# Side-chain swaps in a minibinder against a Xanthomonadaceae DUF4253 protein

## The starting interface

The starting design was a 75-residue, three-helix minibinder directed at a DUF4253 domain-containing protein from Xanthomonadaceae. All structures and binding outcomes described here were computed, and none was measured.

Target sequence: MEVSKSRAALLREIFAQGFRTPDWRHKEPPPVVSAEMFFADNDDNECIAVNLDDHPGVDFFRSKLADIAAKPEVAAVLVNIYDLDPVIYGGWPYAENVHILTSAPEEIVQDWAAELHSDGAAEGWPYGEPRQHPQAVDGQRWWWLSWD

Starting binder sequence: DNFKLIAQNIPLIPQLVDKISAEFKEVVGDSDEGKEAIAKYVQDLFMKFMKELMKGADDPAYLQKFQDKLKKALQ

Predicted complex (target, then binder):
């Protein structure tokens, strides 16, 4: 089997953080990784938001999330690892959620969510706080985006 | 009878689990933490496949799809 160095590094980080089991019961906080690490050399067009009609592909999400992460008002963009089952079949880890740490007002964050074809942004950790992440400082809030 | 389809699937599960275990061991290397994580993941994966097989034991179409999925993953 030929394994991408970036895919191997991503898997290694996921296991280091406490990986999700293949069992559907989610008893542990999920791994989170930077958008840069998640998308590095990632060619799996189904690695995120798989249920979208006319799915825009992995390059679209890589580019848009990188642009958001580069904004001066954005302190972090984290990809929440939901599922490793695609790896069994030669794919990449699957993400259903993204977290954004930003001082931007809600209206702007909702514009980002719309550009990403997300269901919208919610403040905080509606489905559980990851074990590790940067702490919010004055004016910053954590936002959760999902592609249900 | 569904017993034939179940019997055909049973040996595929450990073959796939062994394949995945070897691939993940290559990824994490000799890390003690990585080895423990893989051992737990592989055990849970085996149990997951066994539960999924038995969940559809009364449905030949399900069992055929399950078998096709395992064979494709083993390629």
């Amino acid at each position: 089997m030929e394994v991408s160095k970036s895919r191997a590094a991503l898997l290694r980080e996921i296991f280091a953080q406490g990986f999700r089991t293949p069992d559907w019961r989610h008893k542990e906080p999920p791994p989170v990784v930077s958008a840069e690490m998640f998308f590095a050399d990632n060619d799996d067009n189904e690695c995120i938001a798989v249920n979208l009609d006319d799915h825009p592909g992995v390059d679209f999400f890589r580019s848009k999330l990188a642009d958001i992460a580069a904004k001066p008002e954005v302190a972090a963009v984290l990809v929440n690892i939901y599922d490793l089952d695609p790896v069994i079949y030669g794919g990449w880890p699957y993400a259903e959620n993204v977290h954004i740490l930003t001082s931007a007002p809600e209206e702007i964050v909702q514009d980002w969510a719309a550009e990403l074809h997300s269901d919208g942004a919610a403040e905080g950790w509606p489905y559980g706080e990851p074990r590790q992440h940067p702490q919010a400082v004055d004016g910053q809030r954590w936002w959760w985006l999902s592609w249900d | 009878d569904n017993f034939k389809l179940i019997a055909q699937n049973i040996p595929l599960i450990p073959q796939l689990v062994d394949k995945i275990s070897a691939e993940f061991k290559e990824v994490v290397g000799d890390s003690d933490e990585g080895k423990e994580a893989i051992a737990k993941y592989v055990q849970d994966l085996f149990m997951k496949f066994m539960k999924e097989l038995m969940k559809g034991a009364d449905d030949p179409a399900y069992l055929q799809k399950f078998q096709d999925k395992l064979k494709k993953a083993l390629q």

In binder helix 1, Phe24, Val27 and Val28 covered a nonpolar patch around the target's Leu11 and Phe15, while Leu16 and Ile20 met target Ile88. Helix 2 placed Tyr41, Asp44 and Leu45 along the target loop running from Phe19 to Pro22, and Lys48 formed a salt bridge with target Asp85. Helix 3 rested on target Tyr89 through Lys69 and Ala73.

Each mutant carried swaps in the binder and was compared with the baseline, the best design up to that point.

## Contacts around target Pro22, Ile88 and Tyr89

The first swap, p.Asp44Tyr, replaced an aspartate that lay against target Thr21 and Pro22. It was predicted to be tolerated, with no clear gain, and the baseline stayed. The tyrosine touched the same residues, while binder Tyr41 gained hydrogen bonds to target Asp85. This loop edge apparently had room for a ring.

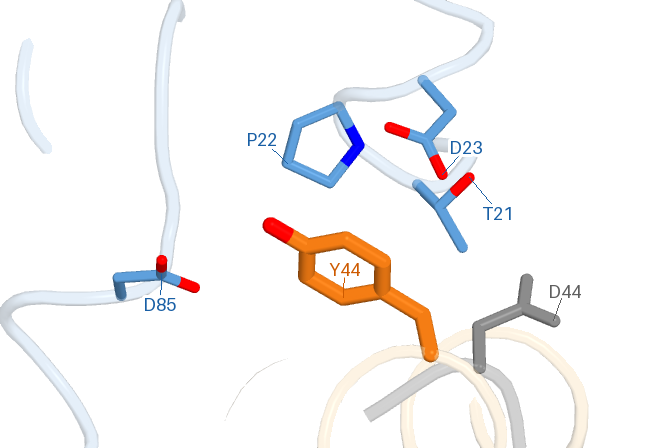
The p.Asp44Tyr swap near target Thr21 and Pro22, with the old side chain gray, the new one orange and target residues blue. In every panel, a dashed line is a polar contact in that particular model; the text goes by what most predictions agree on, which may be fewer bonds.

In helix 3, p.Ala73Tyr enlarged a residue that packed against target Tyr89. The mutant scored below the baseline. It could not be placed reliably on the target, so its contacts were unknown, but a ring may have been too large for so close an approach.

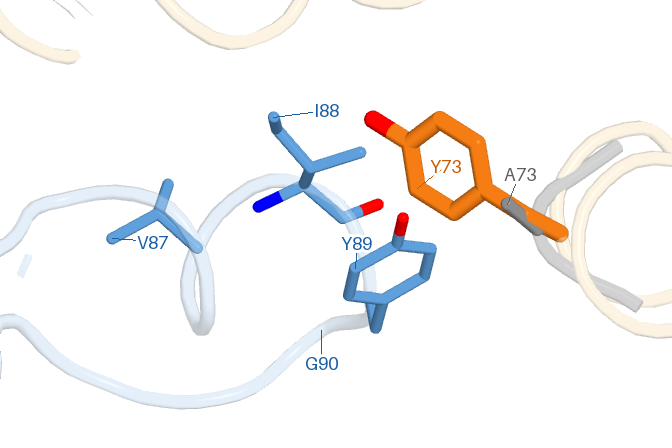
The p.Ala73Tyr swap, laid onto the baseline pose beside target Ile88 and Tyr89.

Binder Leu16, in contact with target Ile88, was changed by p.Leu16Lys. This was predicted to weaken binding. No dependable bound arrangement emerged, plausibly because a charged amine is a poor partner for an isoleucine side chain.

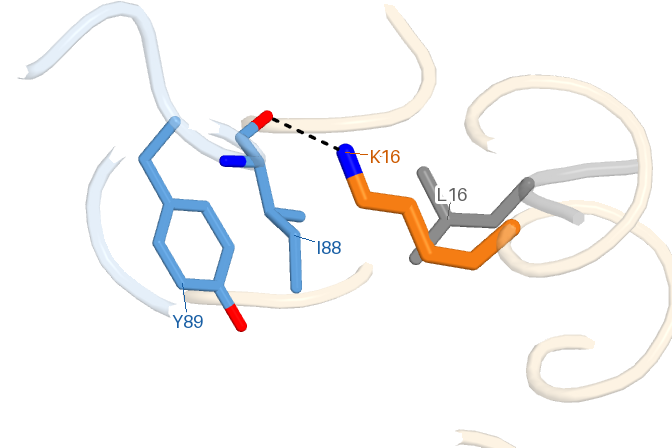
The p.Leu16Lys swap with target Ile88 and Tyr89.

## Helix 2 along the target's Phe15 to Trp24 stretch

The swap p.Gln43Glu added a negative charge where the glutamine had no consistent target contact. It came out ahead in the prediction and became the baseline. Glu43 only grazed target Trp24, but binder Ala37 and Tyr41 now reached target Phe15, and Asp44 formed a salt bridge with target Arg20. The benefit was probably indirect, through a small reseating of helix 2.

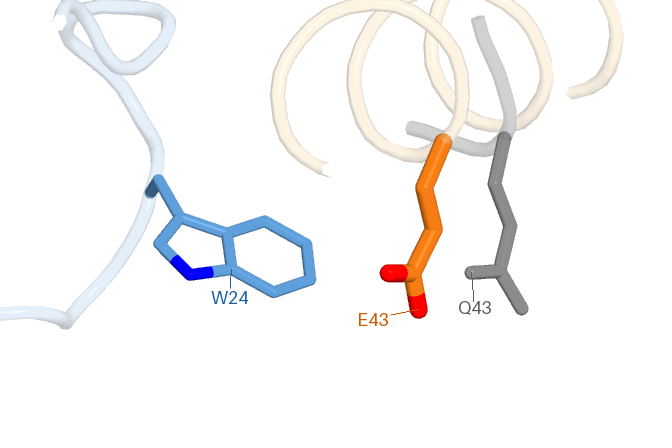
The p.Gln43Glu swap beside target Trp24.

Next, p.Ala37Tyr put a ring in place of the methyl group lying on target Phe15. The prediction ranked this mutant far lower. Its placement was uncertain, and the simplest inference was that tyrosine did not fit between the helix and the target.

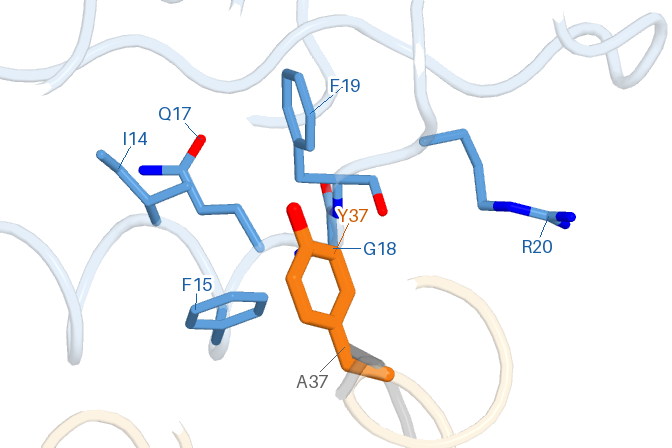
The p.Ala37Tyr swap, laid onto the baseline pose near target Phe15, Gly18 and Phe19.

One mutant combined p.Tyr41Lys with p.Glu43Thr. The tyrosine had packed against target Phe15, Phe19 and Leu84, whereas the glutamate had only brushed target Trp24. The pair was predicted to be highly damaging and gave no reliable complex. Putting a charge into that nonpolar cluster seemed the likelier cause, although the swaps were not separated.

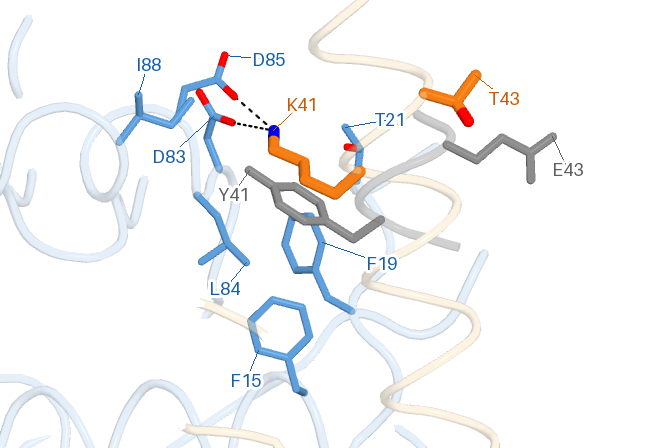
The p.Tyr41Lys and p.Glu43Thr swaps with target Phe15, Phe19 and Leu84.

The swaps p.Ala37Val and p.Lys40Phe altered residues touching target Phe15 and Arg20, respectively. Together they scored far below the baseline. The model found no convincing pose. Either added bulk could have obstructed helix 2, and this mutant alone could not show which.

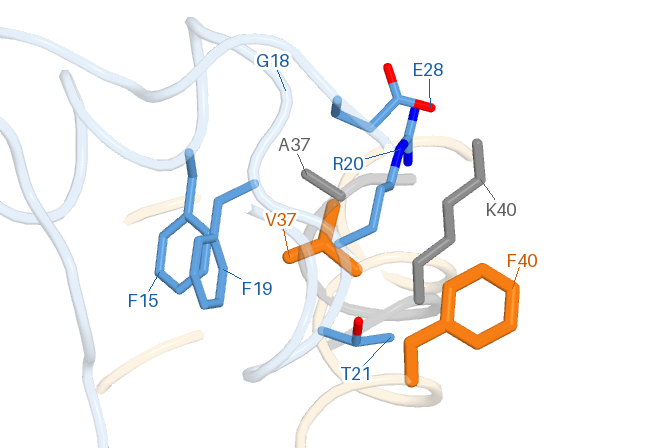
The p.Ala37Val and p.Lys40Phe swaps near target Phe15, Phe19 and Arg20.

The swap p.Asp44Tyr then returned, accompanied by p.Glu33Asp. Glu33 had made marginal contact with target Phe15. On this baseline, Asp44 formed a salt bridge with target Arg20, hydrogen-bonded to the Thr21 backbone and packed against Thr21 and Trp24. The mutant came out behind in the prediction. Asp33 remained marginal, Tyr44 only packed on target Thr21 and Pro22, and binder Lys40 left target Arg20. Tyrosine may have cost more now that the aspartate had polar partners, though Asp33 could have contributed.

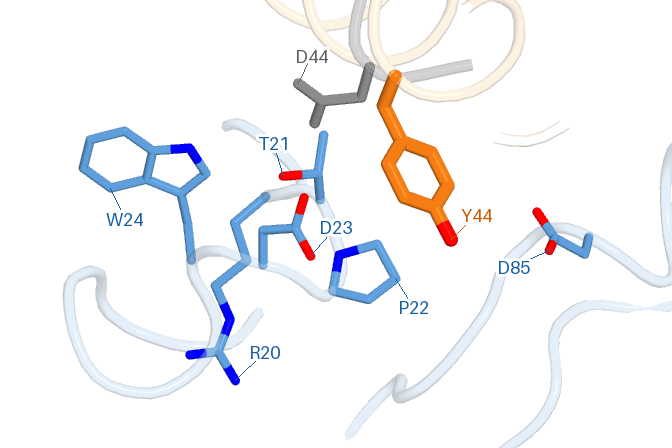
The p.Asp44Tyr swap with target Arg20, Thr21, Pro22 and Trp24.

Farther along helix 2, p.Lys51Arg replaced a lysine with no regular target partner. The ranking was essentially unchanged, and the swap was not kept. Arg51 did form a salt bridge with target Asp23, but an exposed ion pair competes with water and may have added little.

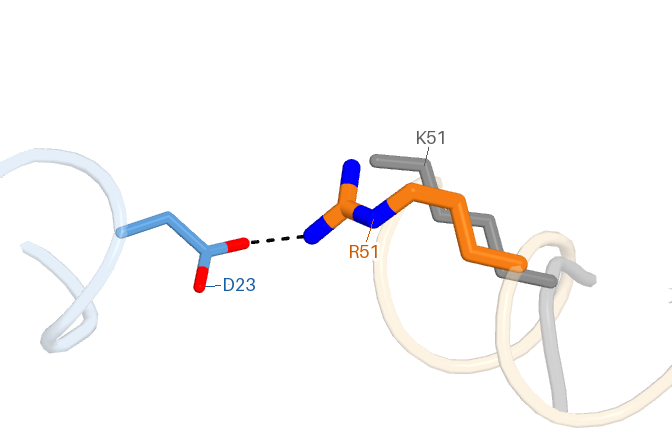
The p.Lys51Arg swap beside target Asp23.

## Packing around target Phe15 and Leu11

The pair p.Gly34Asp and p.Glu43Asp changed residues that lightly touched target Phe15 and Trp24, respectively. Predicted binding weakened sharply. No trustworthy pose was obtained. A carboxylate close to the target's phenyl ring may have been unfavorable, as may the shorter side chain at position 43.

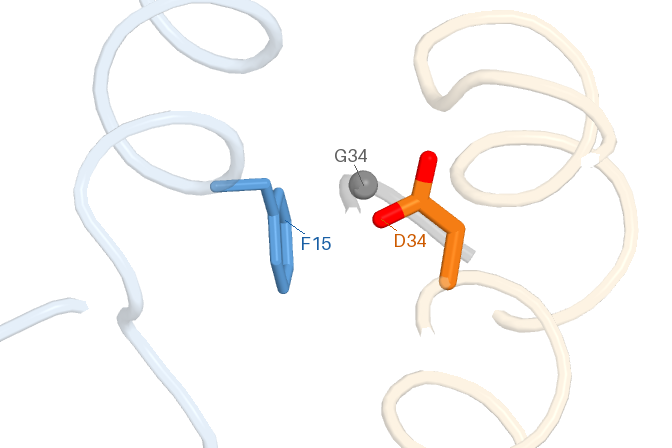
The p.Gly34Asp swap next to target Phe15.

With p.Ile38Val, a side chain resting on target Phe15 lost one carbon. The swap was predicted to be advantageous and was carried forward. Val38 kept that contact, binder Phe49 gained one with target Ile88, and Asp44 let go of target Thr21. The smaller residue perhaps let the helix settle better, but the contacts did not clearly explain the gain.

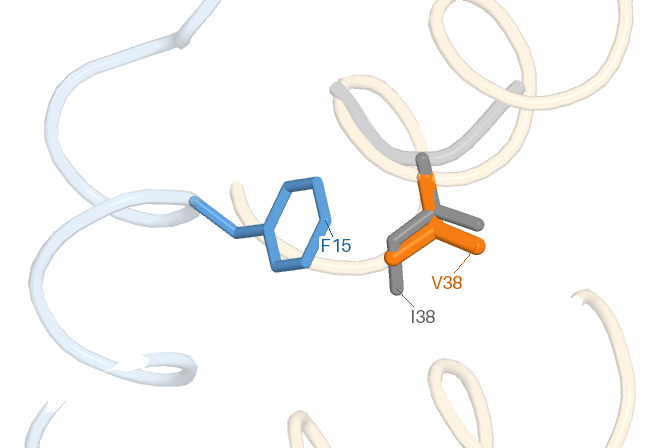
The p.Ile38Val swap against target Phe15.

In helix 1, p.Phe24Tyr added a hydroxyl to a ring packed on target Phe15 and Val87. This mutant fell far behind in the prediction. Tyr24 hydrogen-bonded to target Arg20 and left Val87, and the binder shifted, losing the contacts of Leu16 with target Ile88 and of Val27 with target Ala8 and Leu11. The hydroxyl apparently found a polar partner at the expense of the surrounding packing.

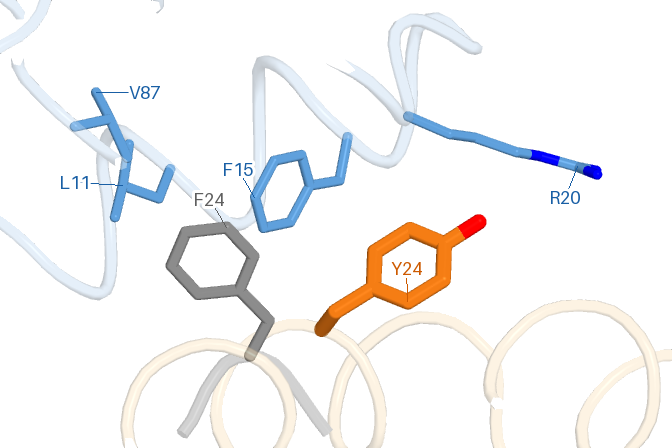
The p.Phe24Tyr swap among target Leu11, Phe15, Arg20 and Val87.

The swaps p.Val27Ile and p.Phe49Val were made together. Val27 had packed on target Ala8, Leu11 and Arg12, with a backbone hydrogen bond to Arg12, and Phe49 had touched target Ile88. The mutant ranked higher and became the baseline. Ile27 retained those contacts, while Val49 only skimmed target Ile88 and Tyr89. Binder Leu16 reached target Tyr89, and Tyr41 gained packing on target Ile88 and a hydrogen bond to Asp85. Fuller packing at position 27 or reduced crowding at 49 could have been responsible.

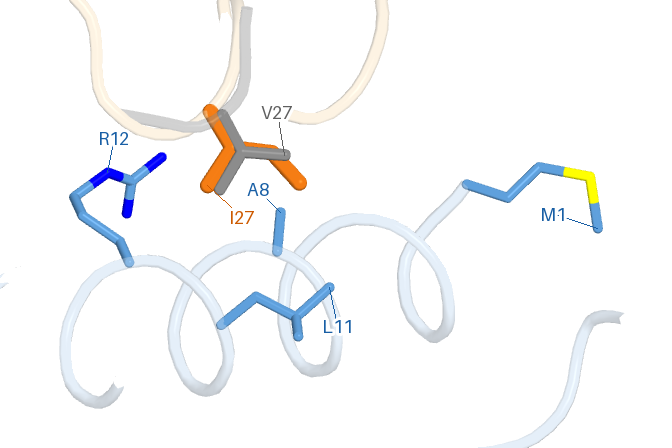
The p.Val27Ile swap with target Ala8, Leu11 and Arg12.

## Helix 2 between the target's loop and Asp85

The swap p.Leu45His introduced a polar ring where leucine had packed on target Ile88. It scored below the baseline. His45 still touched Ile88 and hydrogen-bonded to target Asp85, but binder Tyr41 lost its own bond to Asp85, and Val38 came off target Phe15. The new bond seemed to displace existing interactions instead of adding to them.

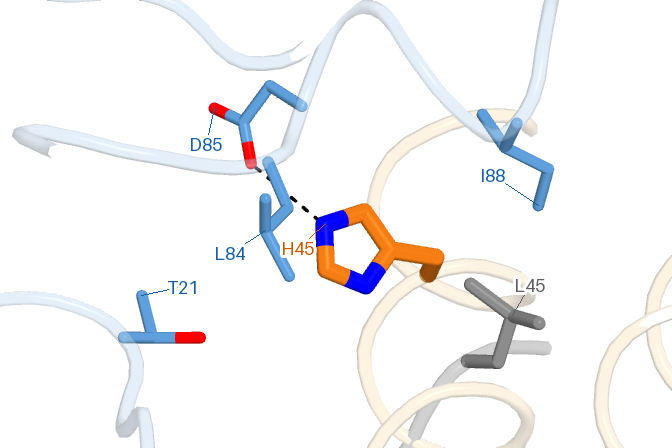
The p.Leu45His swap near target Asp85 and Ile88.

By this stage Lys40 had no stable target contact, and p.Lys40Phe was made on its own. It was predicted to strengthen binding and was retained. Phe40 lay across target Phe19, Arg20, Thr21 and Pro22, probably supplying a broad surface that the flexible lysine had not. Binder Ala37 also gained target Phe19, and Phe66 gained target Tyr89. This pointed to Val37 as the problem in the earlier pair, although the baseline had since changed.

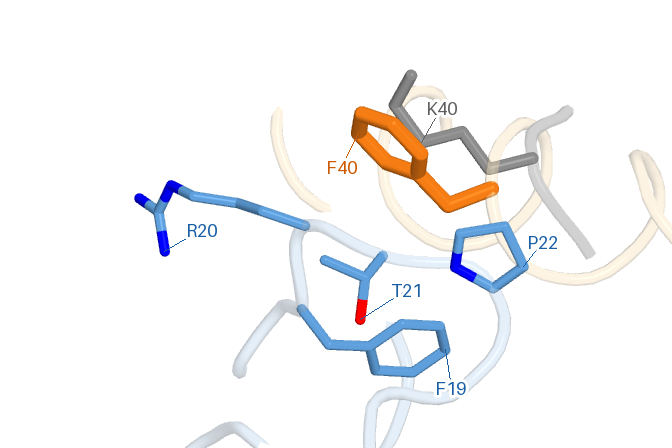
The p.Lys40Phe swap along target Phe19, Arg20, Thr21 and Pro22.

Another mutant joined p.Gly34Ser to p.Val42Ala. The glycine had just reached target Phe15 and Ala16, and the valine had no persistent target contact. The prediction placed this mutant far below the baseline. Its binding mode was unresolved. Serine might have crowded the target, or alanine might have loosened the binder's own helical packing.

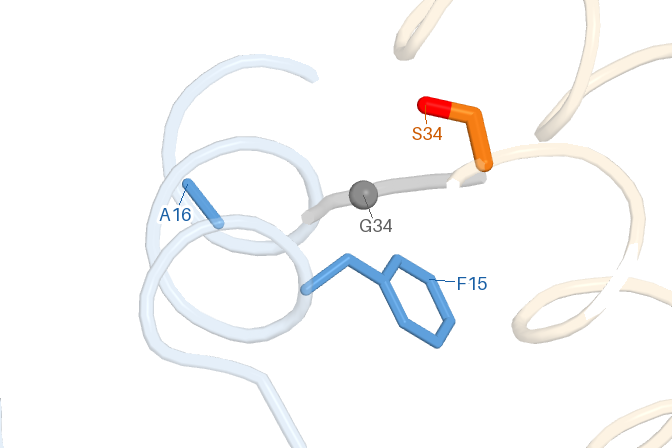
The p.Gly34Ser swap, laid onto the baseline pose by target Phe15 and Ala16.

The same p.Gly34Ser was then paired with p.Ala37Asn, which replaced an alanine touching target Phe15, Gly18 and Phe19. This combination was predicted to be tolerated but no better, and was not adopted. Ser34 packed on target Phe15, and Asn37 hydrogen-bonded to the Phe15 backbone and to Arg20. Lost packing by binder Phe40, Tyr41 and Phe66 may have offset these gains. Serine could thus be accommodated, at least alongside asparagine, which cast suspicion on Ala42 in the preceding mutant.

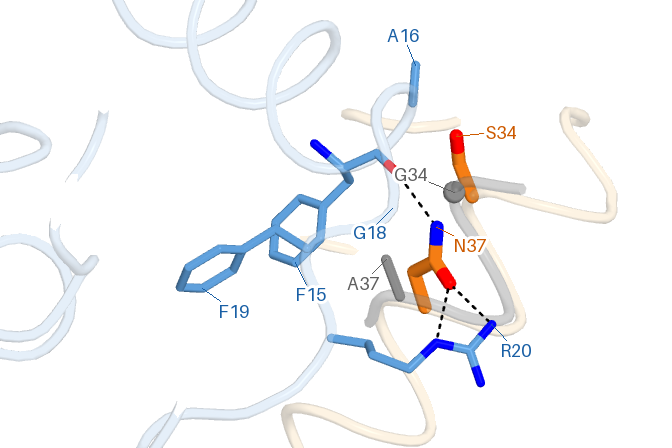
The p.Gly34Ser and p.Ala37Asn swaps with target Phe15, Gly18 and Arg20.

The swap p.Tyr41Phe removed the hydroxyl from a residue that bonded to target Asp85 and packed on Phe19, Leu84 and Ile88. The mutant ranked level with the baseline, which was left in place. Phe41 kept that packing and added target Phe15 and Val87, suggesting that the ring mattered more than the hydrogen bond.

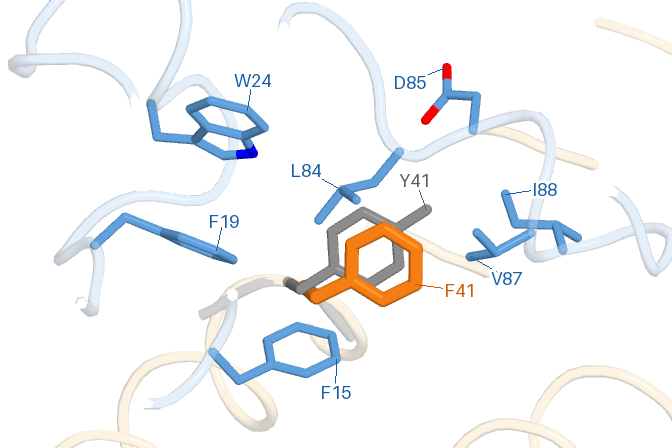
The p.Tyr41Phe swap among target Phe15, Phe19, Leu84, Asp85 and Ile88.

## The final interface and the target's preferences

The best design carried p.Val27Ile, p.Ile38Val, p.Lys40Phe, p.Gln43Glu and p.Phe49Val. It ranked far higher than the starting design, and its interface was predicted with confidence.

Final binder sequence: DNFKLIAQNIPLIPQLVDKISAEFKEIVGDSDEGKEAVAFYVEDLFMKVMKELMKGADDPAYLQKFQDKLKKALQ

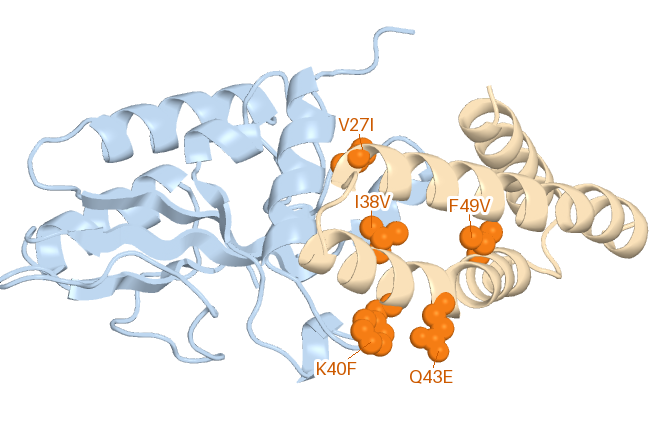
The whole final complex, with the target pale blue, the binder pale orange and side chains that differ from the start as orange spheres.

The predictions favored nonpolar coverage of target Leu11, Phe15, Phe19 and Ile88. On the binder, that meant phenylalanine at 24, valine at 38, leucine at 16 and 45, and tyrosine or phenylalanine at 41. Phenylalanine at 40 extended coverage over the target loop. Isoleucine at 27 and valine at 49 were favored as a pair, and glutamate at 43 appeared to help indirectly. Binder Lys48 kept its salt bridge with target Asp85 but was never varied.

The predictions also favored alanine over tyrosine at binder positions 37 and 73, and suggested keeping position 34 small and uncharged and retaining Val42. They argued against charges in the nonpolar contacts, large or beta-branched residues at 37, and polar groups at 24 or 45, where new hydrogen bonds came with a loss of surrounding packing.